Client: The target is the UmuC domain of Clostridium acetobutylicum DNA polymerase IV: IFHVDVNSAFLSWTAVEKLKNGEDIDIRKVPSVIGGDEKSRHGVVLAKSTPAKKYGIVTGESLYHARKKCPNILVFPPRFDTYRKASESMMNLLKRFTPHIEKYSIDECFMDVTNDLRGMESVEFASIIKERIKNELGFTVNVGISTNRLLAKMASELNKPDKINTLYKHEIKDKMWPLPVGELFMVG

My starting binder is a nanobody: QLQLVESGGGLVQAGGSMRLSCAASRNILMFMLGWHRQAPGKQRELVAKILADVAEYADSVKGRFTISRDNTKNTVYLQMNSLKVEDTAVYYCAALEISTREAYWGQGTQVTVSS

Backbone model:
């Protein structure tokens, strides 16, 4: 099972559309967010660029607090028609690799590639898919790999962005139990 | 922000059984979950942890305690069987969010095992 998860989907898809329309700046490379109602003081961060992450900006915080952390941050409105089209393009691309695809959300899906590997290693197959999305559609994904959907989804969260992560049950001891290193949760 | 609320604690005789519950304020699917305990005058210790359907236990409770989760009810359970006086402690529910690495703790529930 692969879990395919678009990295900062709303912002990345907005960036790709802007570049296709001839804009010079890739908003993924500057401090930027997709915000709800920018006119409202109650608007929230829906997605953020990697430079914005460095200022401590988190998804779900108010745009007011985000601007306090980074006064020069660029805020763009959500563009759901763009997001639907980008999601559809990705789903159509993924169908070239297997018919066994389950859409989980607009920016996430599961692929059962068990019968599509044809002797290839799962990480190598995932790499081909990830690079095809990047080259053809212009945005990056994380791919999580495991024997079931839940572990595959967890795997896609381990290292980001533009990564392939495995999380098989035998790997949990080495990869997951140490995650909260030095914290009280795992002391025992 | 995740809130965790333990329940099910109380007084039980040695050799008895008890089930602890931990209700979460939101979906726990993407969390590592666990139970810790703190006996009087001792340090807090890990009792059990679970990620997906894979669990691990402290040696002192292995074979007697079972951690489980119900993701549809956002609830974590600790089934405690063959209880011993040394199992007496305050039991804490804990959760680690995988994406953020942030930890969350419940308020604790008292378990007292009488001889």
């Amino acid at each position: 099972i692969f879990h395919v998860d678009v990295n900062s989907a709303f912002l990345s898809w907005t960036a790709v559309e802007k570049l296709k329309n001839g804009e010079d700046i890739d908003i993924r490379k500057v401090p930027s967010v997709i915000g709800g109602d920018e006119k409202s003081r109650h608007g929230v961060v829906l997605a953020k660029s990697t430079p914005a992450k460095k200022y401590g900006i988190v998804t779900g915080e108010s745009l007011y607090h985000a601007r306090k952390k980074c006064p020069n941050i660029l805020v763009f409105p959500p563009r759901f028609d763009t997001y639907r089209k980008a999601s559809e393009s990705m789903m159509n691309l993924l169908k070239r690799f297997t018919p066994h695809i389950e859409k989980y959300s607009i920016d996430e899906c599961f692929m059962d590639v068990t019968n599509d590997l044809r002797g290839m290693e799962s990480v190598e197959f995932a790499s081909i898919i990830k690079e095809r999305i990047k080259n053809e559609l212009g945005f990056t994904v994380n791919v999580g790999i495991s024997t079931n959907r839940l572990l595959a989804k967890m795997a896609s969260e381990l290292n980001k962005p533009d990564k392939i992560n495995t999380l098989y049950k035998h790997e949990i001891k080495d990869k997951m139990w140490p995650l909260p290193v030095g914290e009280l949760f795992m002391v025992g | 922000q995740l809130q965790l609320v333990e329940s099910g604690g109380g007084l039980v005789q040695a050799g008895g059984s008890m089930r602890l519950s931990c209700a979460a304020s939101r979906n726990i699917l993407m969390f590592m979950l666990g139970w810790h305990r703190q006996a009087p005058g001792k340090q807090r210790e890990l009792v059990a942890k679970i990620l997906a359907d894979v669990a691990e236990y402290a040696d002192s409770v292995k074979g007697r305690f079972t951690i489980s989760r119900d993701n549809t009810k956002n609830t974590v359970y600790l089934q405690m069987n063959s209880l011993k006086v040394e199992d007496t402690a305050v039991y804490y529910c804990a959760a680690l969010e995988i994406s953020t690495r942030e930890a969350y703790w419940g308020q604790g529930t008292q378990v007292t095992v009488s001889s």

What is the site like?

Consultant: Numbering each chain sequentially, the target's helices and loops offer hydrophobic residues, including Leu150, Met154, Ile172, Met176, Trp177, Leu179, Val181 and Phe185, alongside charged Lys153, Glu157 and Lys169. Every structure and outcome here is a computed prediction, with nothing measured in a lab.

Client: The starting design has no reliable pose, so its CDR2 Val54 has no assignable contacts. Before I order V54F, does it hurt binding?

Consultant: Yes, predicted binding suffers, so valine stays. The pose remains uncertain, leaving no contacts to explain why.

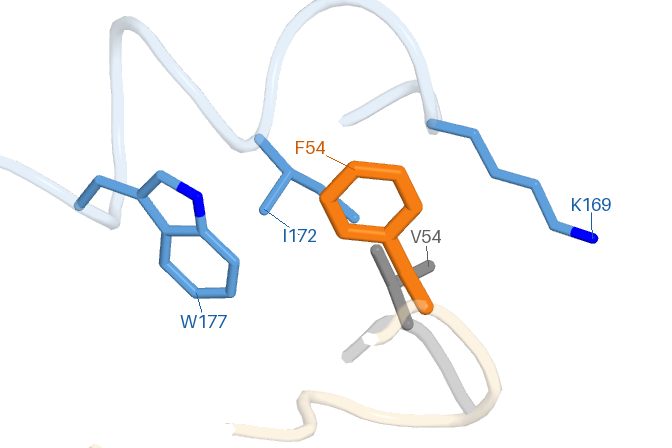
V54F is shown near target Lys169, Ile172 and Trp177, with the old side chain gray, the new one orange and target residues blue. Here and below, any dashes link polar atoms that lie close in one sampled model; some don't hold up in repeat predictions, and the text doesn't count them.

Client: The contacts of Leu33, in CDR1, are equally uncertain. Does the L33M candidate bind more tightly?

Consultant: Yes, slightly, in the prediction, and it becomes the parent for further substitutions. Met33 makes no consistent target contact, so the effect may be indirect.

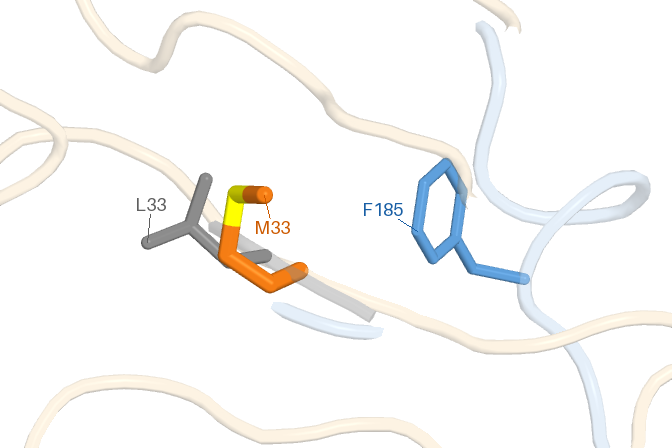
L33M is shown with target Phe185.

Client: Glu56 in CDR2 lies against target Trp177 and hydrogen-bonds to it. Does E56Y favour or disfavour binding?

Consultant: It is predicted to do neither, and the parent stands. Tyr56 touches target Trp177 and Gly188, and the framework gains contacts with target Leu184 and Gly188, perhaps offsetting the lost hydrogen bond.

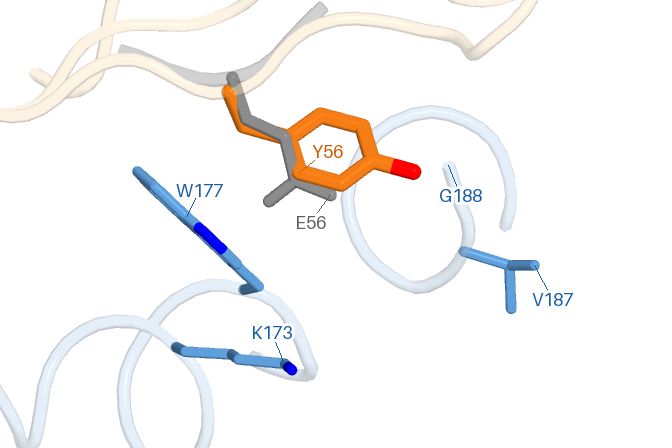
E56Y is shown with target Lys173, Trp177, Val187 and Gly188.

Client: Ala94 in CDR3 rests on target Phe185. Would A94Y lose grip?

Consultant: No, its modelled grip tightens greatly, making L33M+A94Y the parent. The pose shifts: binder Tyr94, Ala103 and Trp105 meet target Val181, and binder Lys49 hydrogen-bonds to the target's Trp177 backbone. Binder Met32 and Arg101 lose target Met176 and Leu179, respectively. The larger ring probably encourages a better seating overall.

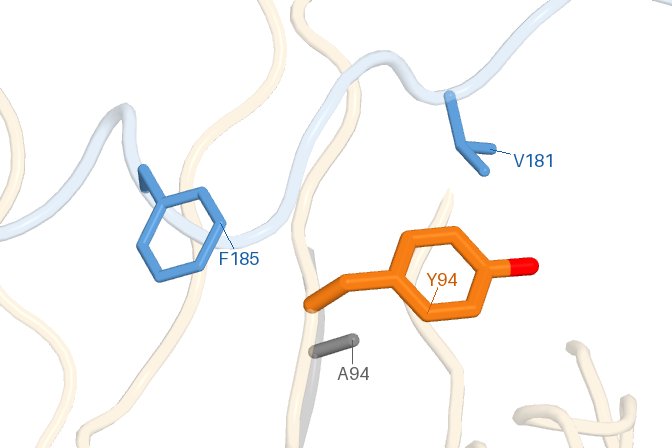
A94Y is shown with target Val181 and Phe185.

Client: In this parent, Glu56 still touches and hydrogen-bonds to target Trp177. Before I order E56Y here, does it hurt?

Consultant: No, it helps predicted binding, and the parent becomes L33M+A94Y+E56Y. Tyr56 lies against Trp177 without the hydrogen bond, while binder Met32 and Arg101 regain target Met176 and Leu179. The shifted pose may be why the same substitution now pays.

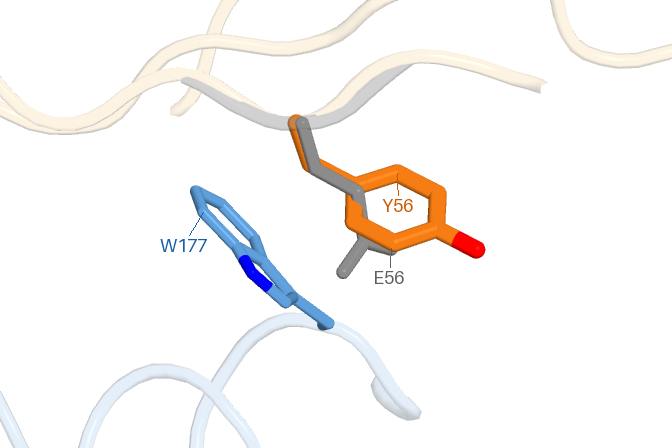
E56Y is shown with target Trp177.

Client: Ala52 in CDR2 only grazes target Leu150, Leu151 and Met154. Does A52V bind more tightly than the parent?

Consultant: No, computed binding is essentially unchanged, so alanine stays. Val52 sits more firmly against Leu150 and Met154, but contacts rearrange elsewhere, and the added packing brings no evident benefit.

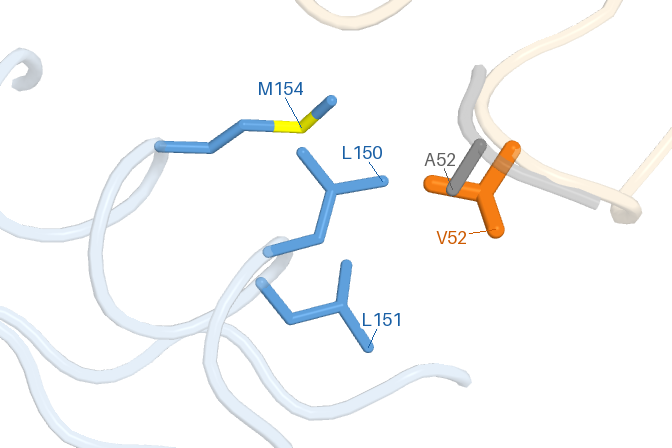
A52V is shown with target Leu150, Leu151 and Met154.

Client: Met30 in CDR1 lies across target Lys153 and Met154. Does M30R favour or disfavour binding?

Consultant: It disfavours predicted binding and is dropped. Arg30 keeps both contacts and hydrogen-bonds to target Tyr104, but puts positive charge beside Lys153. That repulsion probably outweighs the gains, including a salt bridge from binder Arg44 to target Glu183.

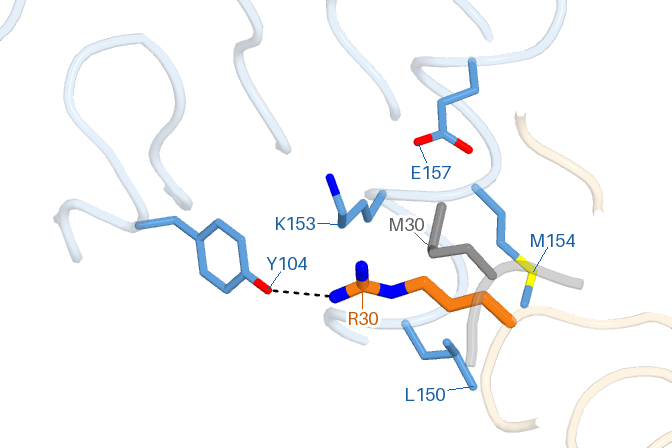
M30R is shown with target Tyr104, Lys153 and Met154.

Client: The parent's Tyr56 leans on target Trp177. Would Y56D lose grip?

Consultant: No, its expected grip stays about the same, and the parent keeps tyrosine. Asp56 also touches Trp177, so neither an aromatic ring nor removal of negative charge seems essential. The contacts don't explain why glutamate fares worse.

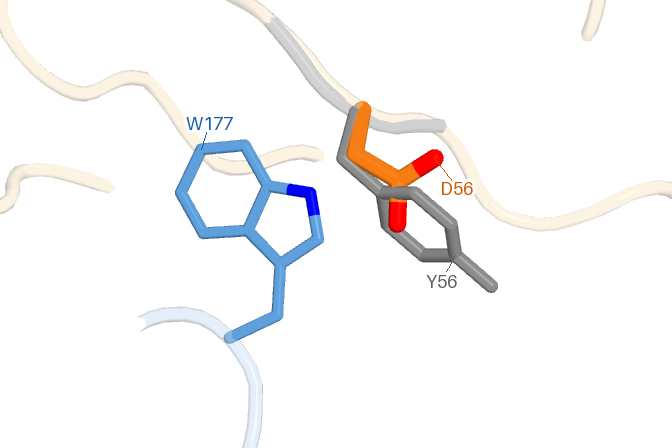
Y56D is shown with target Trp177.

Client: Ala55 in CDR2 just brushes target Trp177. Before A55V goes on the order sheet, does it hurt?

Consultant: No, it is predicted to be essentially neutral and isn't carried forward. Val55 also only skims Trp177, suggesting a peripheral position.

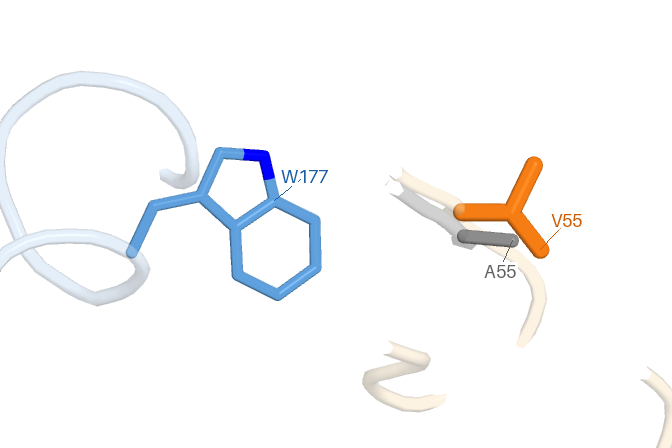
A55V is shown with target Trp177.

Client: Leu96 in CDR3 sits against target Leu179. Does the L96V candidate bind more tightly?

Consultant: No, modelled binding is far weaker, so leucine stays. Val96 touches target Val181 instead, and binder Met32 loses target Met176. The shorter side chain probably cannot reach Leu179.

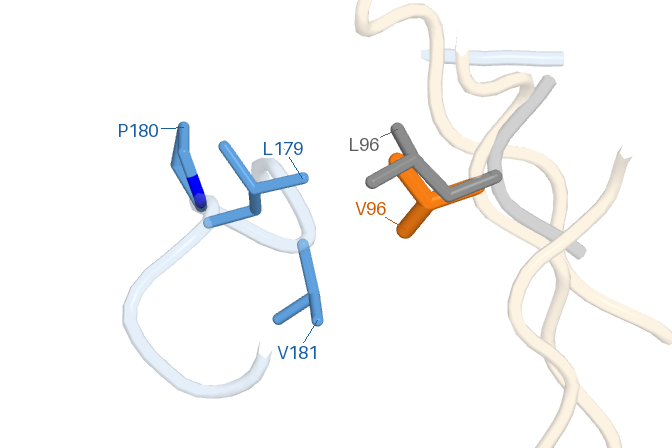
L96V is shown with target Leu179, Pro180 and Val181.

Client: Starting from that same contact with target Leu179, does L96W favour or disfavour binding?

Consultant: It disfavours computed binding, and the parent stands. Trp96 reaches both Leu179 and target Val181, but binder Arg101 and Trp105 lose their respective contacts with them. Despite gains elsewhere, the bulky ring may crowd out its neighbours.

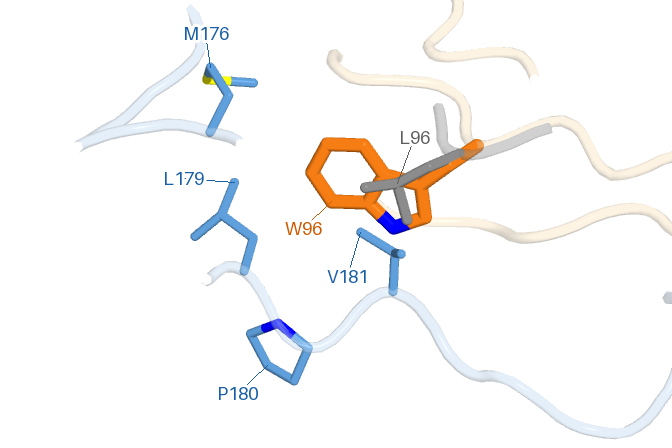
L96W is shown with target Met176, Leu179, Pro180 and Val181.

Client: Back to binder Met30, against target Lys153 and Met154. Would M30I lose grip?

Consultant: Yes, its predicted grip loosens, so methionine remains. Ile30 keeps Lys153 but loses Met154, suggesting that a shorter, branched hydrophobic residue lacks methionine's flexible reach.

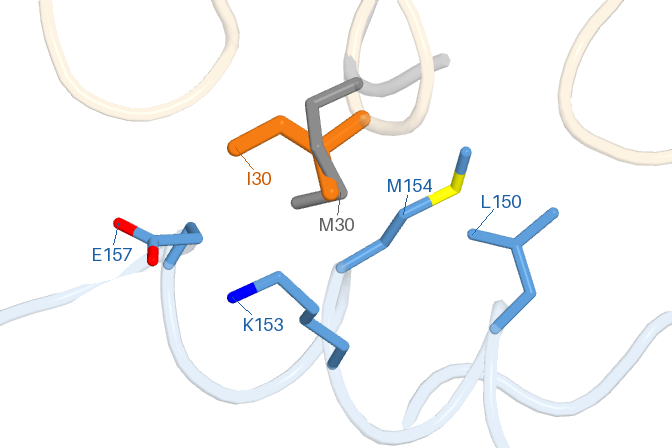
M30I is shown with target Leu150, Lys153, Met154 and Glu157.

Client: Leu51 in CDR2 nestles among target Met154, Ile172, Met176 and Trp177. Before I order L51V, does it hurt?

Consultant: No, the prediction is essentially neutral, and the parent is retained. Val51 loses Ile172 but keeps the others, which apparently suffice. Binder Met32 and Arg101 also lose target Met176 and Leu179, so those contacts alone seem not to decide outcomes.

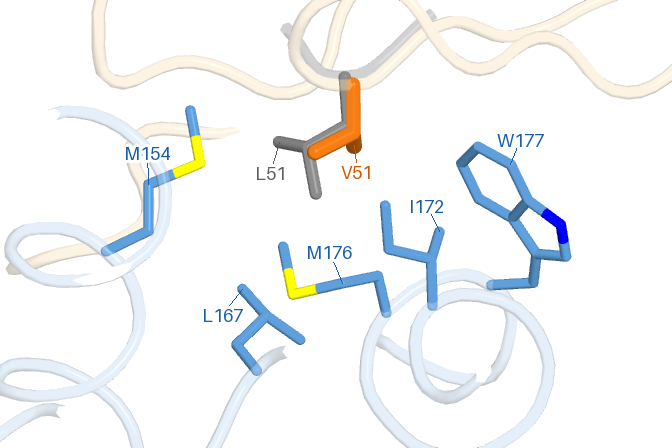
L51V is shown with target Met154, Ile172, Met176 and Trp177.

Client: With the parent's Met30 still spanning target Lys153 and Met154, does M30E bind more tightly?

Consultant: No, modelled binding is essentially unchanged, and the substitution isn't kept. Glu30 loses Met154, as isoleucine does, but forms a salt bridge with Lys153 that plausibly compensates. Binder Arg44 also pairs with target Glu183.

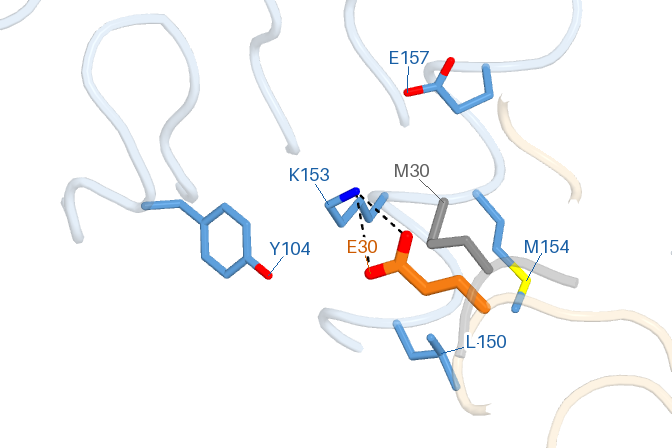
M30E is shown with target Tyr104, Lys153 and Met154.

Client: Which design is best overall?

Consultant: L33M+A94Y+E56Y is predicted to bind far better than the start, with moderate confidence in its interface. Its sequence is: QLQLVESGGGLVQAGGSMRLSCAASRNILMFMMGWHRQAPGKQRELVAKILADVAYYADSVKGRFTISRDNTKNTVYLQMNSLKVEDTAVYYCYALEISTREAYWGQGTQVTVSS

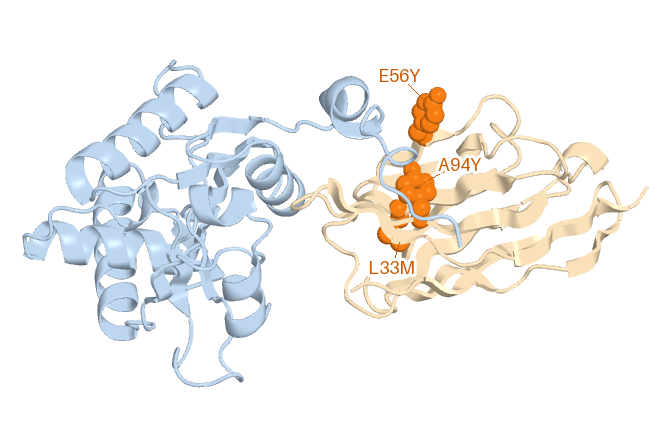
The final complex is shown with the target pale blue, the binder pale orange and the L33M+A94Y+E56Y side chains as orange spheres.

Client: What does this target want from a binder?

Consultant: The predictions favour well-fitted hydrophobic packing. In CDR3, they favour Tyr94 against target Val181, the largest gain, and a medium-sized Leu96 against target Leu179. At binder position 30, they favour methionine reaching target Met154, or about equally glutamate pairing with target Lys153.

Target Trp177 is surrounded by binder Met32, Lys49, Leu51 and Tyr56, with valine tolerated at 51 and aspartate at 56. Binder Met33 adds a slight, probably indirect benefit. Binder Asp53 forms a salt bridge with target Lys169, though no candidate tests its value.

The predictions argue against valine or tryptophan at 96, arginine or isoleucine at 30 and, at least in the starting design, phenylalanine at 54. Enlarging alanine to valine at 52 or 55 gains nothing evident. A neutral substitution can deserve another look once the pose changes.